Engineer: This site on a MoaD/ThiS family protein from a Bacteroidota bacterium mixes hydrophobic side chains with lysines, an arginine and a glycine-tipped tail. How does a nanobody cover the oily parts while accommodating the charges?

The target sequence is: MSIQVKLFGPLVDAAGKAEIKIKDIEDTFSLKQEILCQYPAMKDFIFLISVNRKIVKENSTLKSGDEIALLPPFAGG

The starting nanobody is: QVQLQESGGGLVQAGGSLRLSCAASGRTFFVLQVGWFRQAPGKEREFVAAVQLYEDSTYYADSVKGRFTISRDNAKNTVFLQMNSLKPEDTAVYYCAGADSMDESTSESDYDYWGKGTQVTVSS

Predicted starting complex, target first:
């Protein structure tokens, strides 16, 4: 199962692209760990995950076709 | 602890323009939409305009379409409401609000974070 992940703001510069593809991931916790493994520069940034246009704050199961984005803060201090 | 802060309000003559600003003052602040609402004396608070932050999509109340423009400056982490061709009926306290969802909504109950408001007064 392949998951497309959209990146925004400074995360695009950290990854070198605006979208990344991650395989064999079943939940948002595992997704975050795999992204940090493949793109260690992202450890320097604060971000949250959105699933299907909604911010998720707890570990959430992912399925094929889910729309995933990594969100930098709007105006965090 | 997270607060939105409005600025740019004031007194202006009918036909004039004002630009309102909305910025976050908390340390970590995540929203998917920023919207503007307004409340005139004796009336309920009503939706004005919103921007969906990561898609840069905008939508407006019918009463302000063509006169008001909502925009975002990512470099300054600020949302603006440009108000042109102002009328006395635009007189109100204007509030900035943020939401955790990208679903379009003109209902204040779907917005989770609110500023204190800024007064706009349009004289005839």
């Amino acid at each position: 199962m392949s998951i497309q992940v959209k990146l925004f703001g400074p995360l695009v510069d950290a990854a070198g692209k605006a979208e990344i593809k991650i395989k064999d991931i079943e939940d948002t916790f595992s997704l975050k760990q795999e992204i940090l493994c493949q793109y260690p520069a992202m450890k320097d940034f604060i971000f949250l995950i959105s699933v299907n246009r909604k911010i998720v704050k707890e570990n959430s199961t992912l399925k094929s076709g889910d729309e995933i984005a990594l969100l930098p803060p709007f105006a965090g201090g | 602890q997270v607060q939105l802060q409005e600025s740019g309000g004031g007194l202006v003559q009918a036909g004039g323009s004002l630009r309102l600003s909305c910025a976050a003052s908390g340390r970590t602040f995540f929203v998917l939409q920023v919207g503007w609402f307004r409340q005139a004396p004796g009336k309920e608070r009503e939706f004005v305009a919103a921007v969906q932050l990561y898609e840069d999509s905008t939508y407006y109340a019918d009463s302000v379409k063509g006169r008001f423009t909502i925009s975002r400056d990512n470099a300054k982490n600020t949302v603006f409401l440009q108000m042109n061709s102002l009328k006395p009926e635009d007189t109100a306290v204007y509030y900035c609000a943020g939401a955790d969802s990208m679903d379009e909504s003109t209902s204040e109950s779907d917005y989770d974070y609110w500023g204190k408001g800024t007064q706009v007064t349009v004289s005839s």

Analyst: Every structure and outcome here comes from evaluating computer models of the interface, not from measurement. Numbering runs sequentially along each chain, with no antibody scheme. Each swap alters the binder, and each candidate is compared with the template, the best design so far.

Engineer: What does L53D in CDR2 do?

Analyst: It ranks worse. A hydrophobic side chain becomes a charged one, but neither design has a reliable pose, so contacts cannot explain the result.

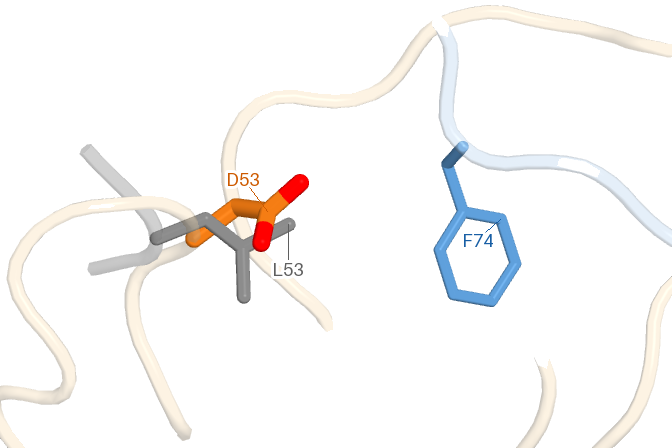
L53D near target F74, with the old side chain gray, the new one orange and target residues blue. In every panel, a dashed line is a polar contact in that particular model; the text counts only contacts that most of the models share.

Engineer: And F29Y in CDR1?

Analyst: It is predicted to be neutral. With or without the hydroxyl, the binder's placement is uncertain, and the starting design remains the template.

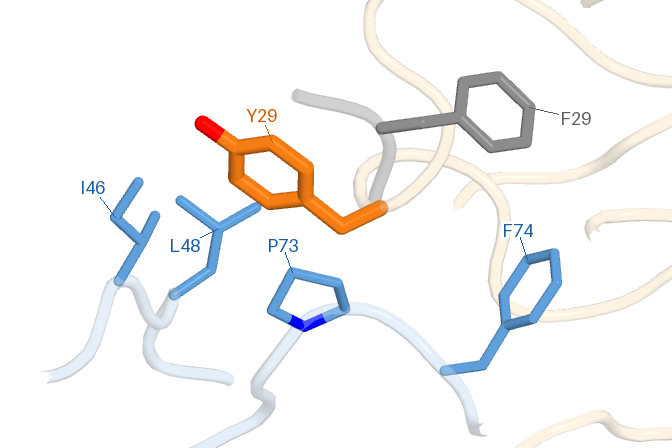
F29Y with target I46, L48, P73 and F74.

Engineer: What about L53I?

Analyst: Predicted affinity is higher, and this becomes the template. A credible pose emerges, with binder I53 against target F74. Isoleucine is as hydrophobic as leucine but branches nearer the backbone, which may suit that ring.

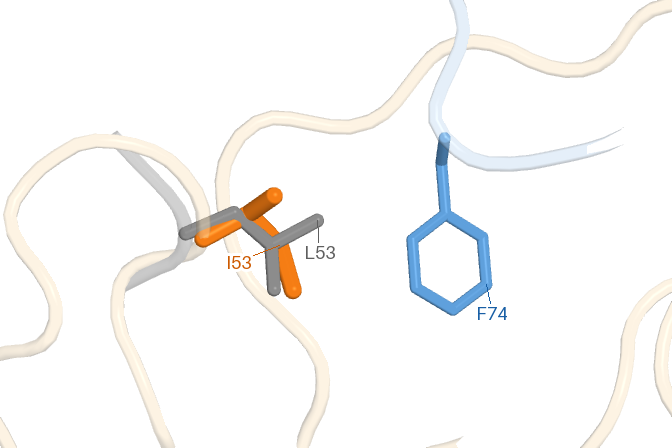
L53I beside target F74.

Engineer: How does L32A in CDR1 fare?

Analyst: It ranks far better and is carried forward. The leucine lay against target K54, I55 and L71, whereas alanine only grazes I55. Elsewhere, binder E55 gains a salt bridge to target R53, binder D100 meets target K54, and binder M102 reaches target L71. Removing bulk probably lets the other loops settle closer.

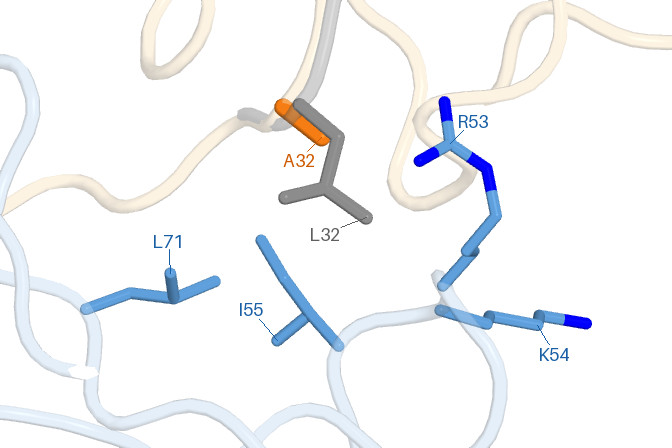
L32A with target R53, K54, I55 and L71.

Engineer: What if Q33L in CDR1, S57G in CDR2 and S101T in CDR3 come together?

Analyst: The candidate is superior by the score, so all three join the template. Binder positions 33 and 57 have no stable target contact before or after, and 101 still just brushes target R53 and K54. Binder T28 gains a hydrogen bond to the target G76 backbone, and binder A32 and N77 settle on target I55 and F74, respectively. Binder V34 and M102 each lose a contact. The benefit looks indirect, and no single swap can claim it.

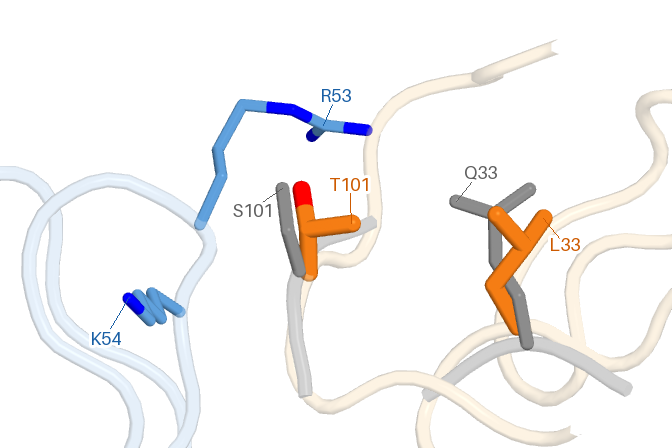
S101T and Q33L with target R53 and K54.

Engineer: What does F29Y do on this template?

Analyst: Here it is predicted to be deleterious. Tyrosine keeps the backbone hydrogen bonds to target F74 and A75 but loses the packing against F74, and binder T28 loses its bond to target G76. The hydroxyl may disturb a fit that was not established when this swap was neutral.

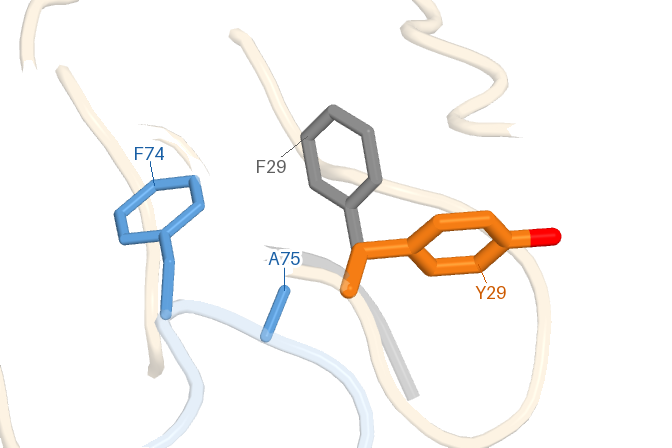
F29Y with target F74 and A75.

Engineer: And F29G combined with T101V and D103H in CDR3?

Analyst: Predicted affinity is much lower. Binder G29 keeps no lasting hold on the target's tail, and binder F30 leaves target I46 and F47. Binder V101 now rests on target K54, but histidine at 103 gives up the salt bridge to target R53. Either the hydrophobic or the ionic losses could be responsible.

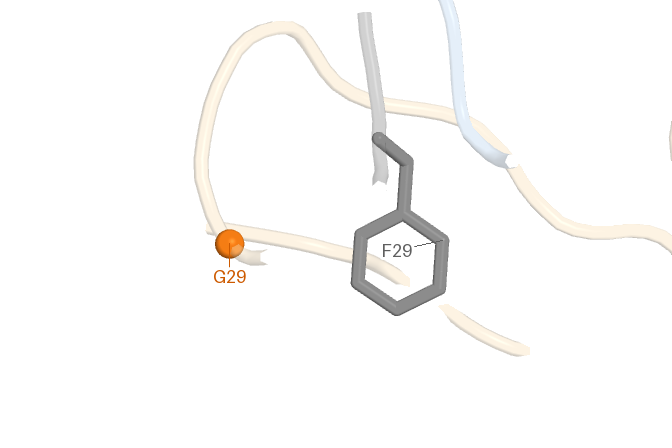
F29G, with the old binder overlaid on the new pose and no target residue near enough to draw.

Engineer: How about V31G and A32L in CDR1, plus M102L in CDR3?

Analyst: That ranks far worse. Binder position 31 loses target F74 and only skims I55, while leucine at 32 spreads over target R53, K54, I55 and L71. Binder L102 still touches target R53 but lacks the methionine's backbone hydrogen bonds to it and its contact with target F8. Crowding at 32 would fit the earlier result, though these swaps cannot be separated.

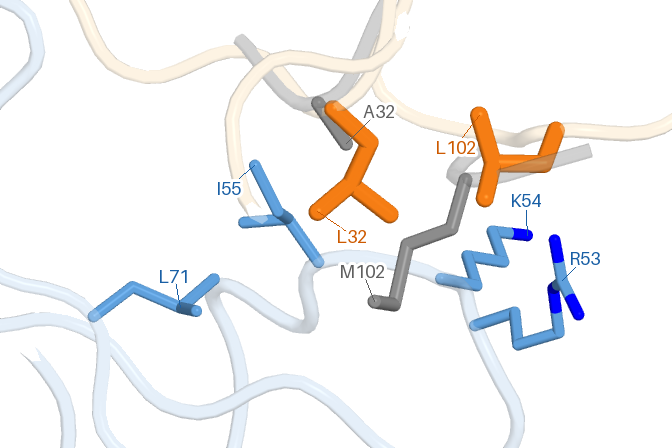
M102L and A32L with target R53, K54, I55 and L71, the old binder overlaid on the new pose.

Engineer: What comes of I53A?

Analyst: It is inferior by the score. Alanine no longer reaches target F74, and binder N77 loses target A75. Binder V34 moves against F74, apparently without making up the difference. Since isoleucine also outranks leucine, both reach and shape seem to matter.

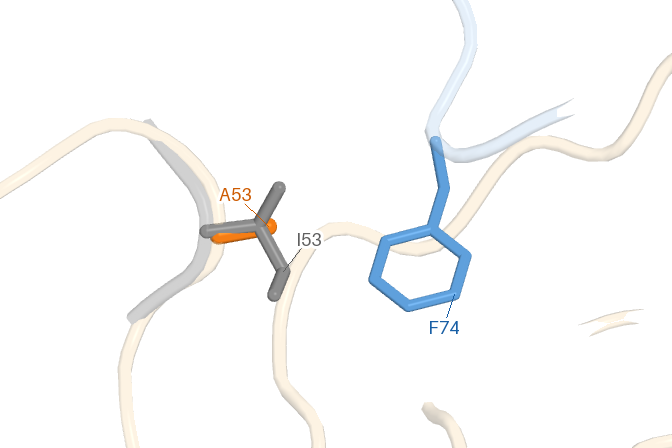
I53A beside target F74.

Engineer: And T28I in CDR1?

Analyst: Predicted affinity is about the same, so threonine stays. It touches target P73 and G76 and hydrogen-bonds to the G76 backbone, whereas isoleucine lies against target I46 and G76. Hydrophobic contact may offset the missing bond, which appears dispensable on its own.

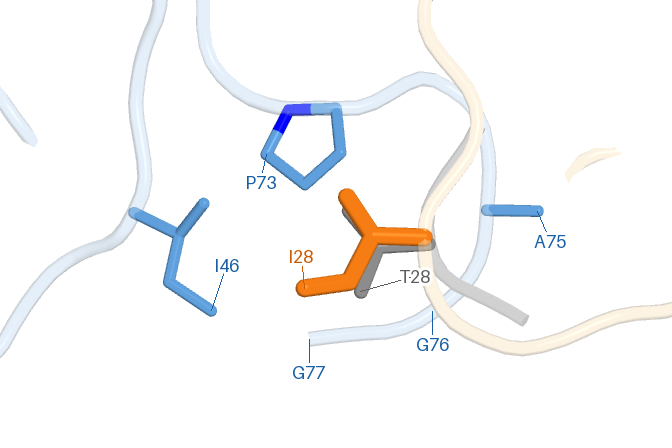
T28I with target I46, P73, A75, G76 and G77.

Engineer: What happens with F30D, also in CDR1?

Analyst: It ranks worse. The phenylalanine covers target I46, F47, L48, P72 and P73. Aspartate instead sits by target I55 and K57, forming a salt bridge with the lysine, while binder T28 and F29 lose hydrogen bonds to the tail. The new ion pair and other added contacts seem a poor exchange for covering that hydrophobic patch.

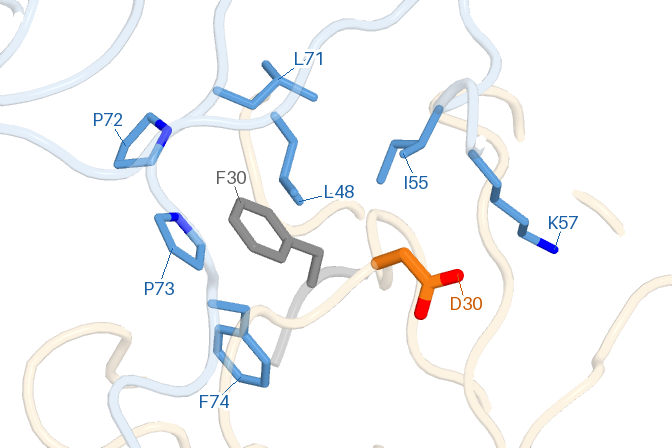
F30D with target L48, I55, K57, P72, P73 and F74.

Engineer: How does F30I compare with the template?

Analyst: Its predicted affinity is much lower. Isoleucine also leaves the patch for target I55 and K57, and the same tail bonds disappear, although binder D100 gains a salt bridge to target K54. Hydrophobicity alone looks insufficient, and the broad, flat ring may be what fits.

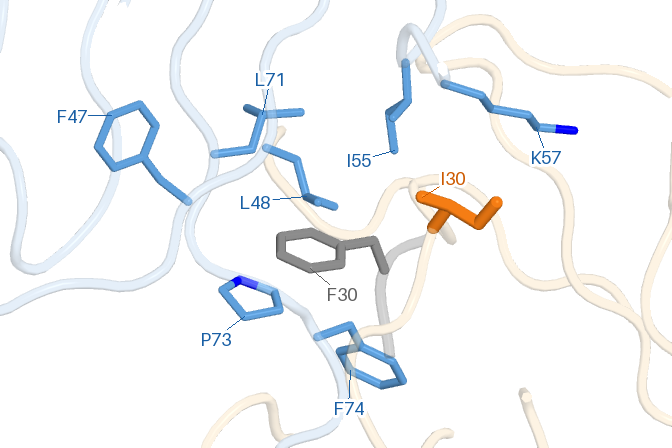
F30I with target F47, L48, I55, K57, P73 and F74.

Engineer: What about R27E and F29W in CDR1, together with D103L?

Analyst: The combination is predicted to be strongly deleterious. Binder position 27 stays at the fringe of the tail. Tryptophan keeps the backbone bonds and lies on target F74 and A75, but binder A24 loses target F74 and binder T28 loses its hydrogen bond. Leucine at 103 touches target R53 without a charge to pair with it. That missing salt bridge is a plausible cost, though it is not isolated.

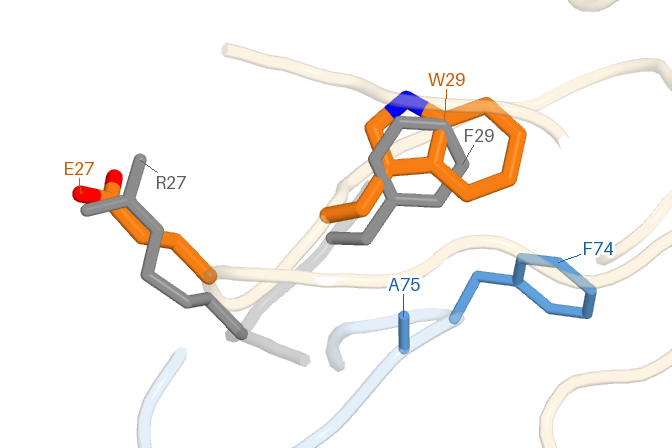
F29W and R27E with target F74 and A75.

Engineer: And Y54H in CDR2?

Analyst: It is essentially level by the score, and the template keeps tyrosine. Both residues nestle against target F8, L71 and P72 and hydrogen-bond to the P72 backbone. Binder M102 also picks up target L71. Either polar aromatic ring seems able to do this job.

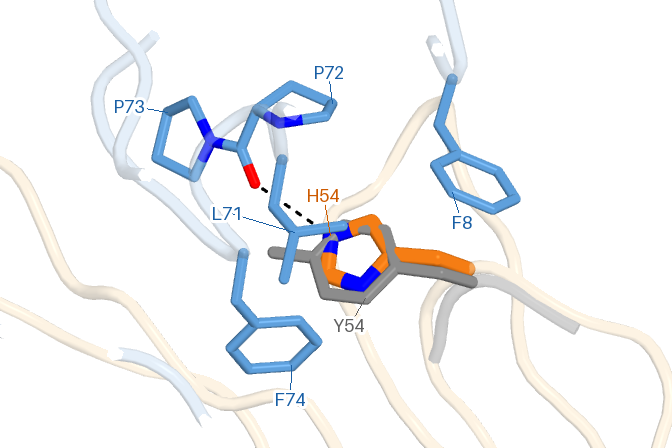
Y54H with target F8, L71, P72, P73 and F74.

Engineer: Where does F30Q land?

Analyst: It ranks worse. Glutamine retains target L48 but trades the rest of the phenylalanine's patch for target I55 and K57. Binder T28 and F29 lose tail hydrogen bonds, and binder V31 loses target F74. Charged, aliphatic and polar replacements all disturb these neighbors, suggesting that the ring positions CDR1.

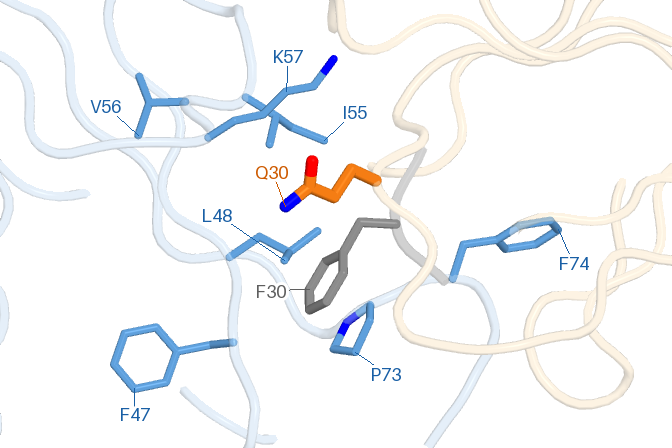
F30Q with target F47, L48, I55, K57, P73 and F74.

Engineer: What do A32I, I53R and the CDR3 swap Y113W do together?

Analyst: They are far inferior by the score. Binder positions 32 and 53 still touch target I55 and F74, respectively, but tryptophan loses the tyrosine's hydrogen bond to target K57. The pose shifts, bringing binder F29 onto target F47, L48 and P72 while binder A24 and T28 lose tail contacts. Added bulk may displace the binder, but no one swap can be blamed.

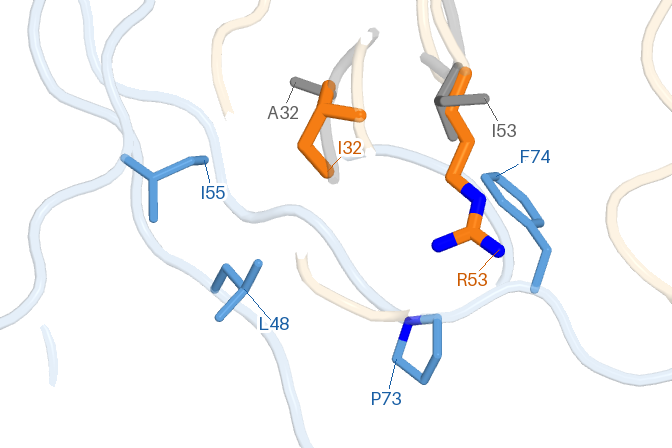
I53R and A32I with target L48, I55, P73 and F74.

Engineer: And A32M alone?

Analyst: Predicted affinity is far lower. Alanine touches just target I55, while methionine extends across target S50, R53, K54, I55 and L71. New polar contacts form, including a salt bridge from binder E55 to target K6, but binder D100 leaves target K54 and binder M102 loses a hydrogen bond to target R53. Like leucine, methionine seems to obstruct CDR3, despite touching more of the target itself.

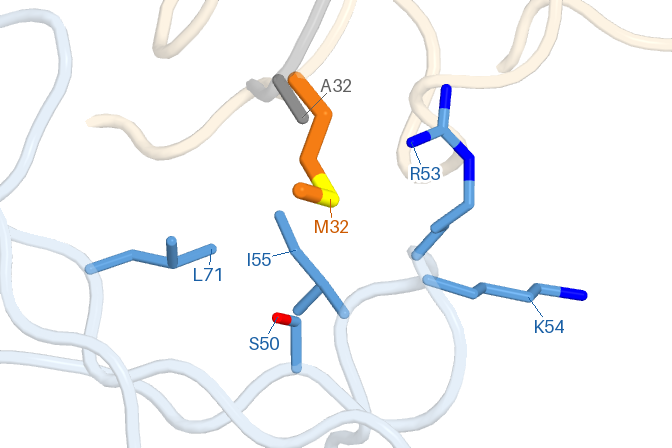
A32M with target S50, R53, K54, I55 and L71.

Engineer: Which design comes out best overall?

Analyst: The template carrying L32A, Q33L, L53I, S57G and S101T. It ranks far better than the start, and its modelled interface is confident.

Its sequence is: QVQLQESGGGLVQAGGSLRLSCAASGRTFFVALVGWFRQAPGKEREFVAAVQIYEDGTYYADSVKGRFTISRDNAKNTVFLQMNSLKPEDTAVYYCAGADTMDESTSESDYDYWGKGTQVTVSS

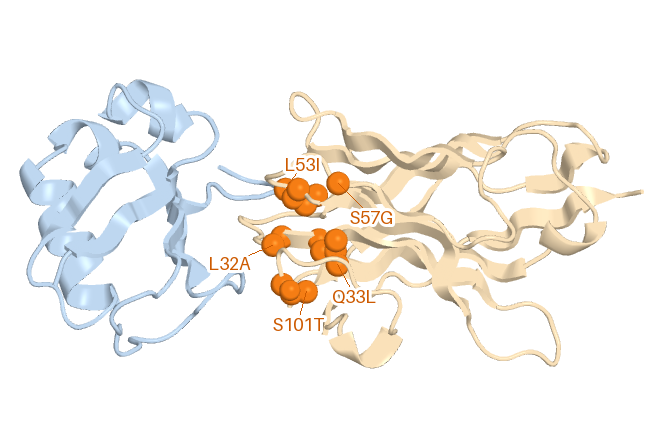
The whole final complex, with the target pale blue, the binder pale orange and side chains that differ from the start as orange spheres.

Engineer: So what does this target want from a binder?

Analyst: The predictions favor phenylalanine at binder position 30, covering target I46, F47, L48, P72 and P73. They favor hydrophobic enclosure of target F74 by binder F29, V31 and I53, helped by framework A24, N77 and V79, with the backbone of binder F29 bonded to the tail. Binder position 32 does best small, 54 accepts tyrosine or histidine, and 28 accepts threonine or isoleucine.

On the charged side, binder E55 and D103 pair with target R53, binder M102 adds backbone bonds to that arginine, and binder D100 and Y113 engage target K57. These roles are less certain, because none of those residues is swapped alone.

The predictions argue against bulk at binder position 32, losing the ring at 30, tyrosine at 29, and alanine or aspartate at 53. An extra contact is not favored when it comes at the expense of the neighboring fit.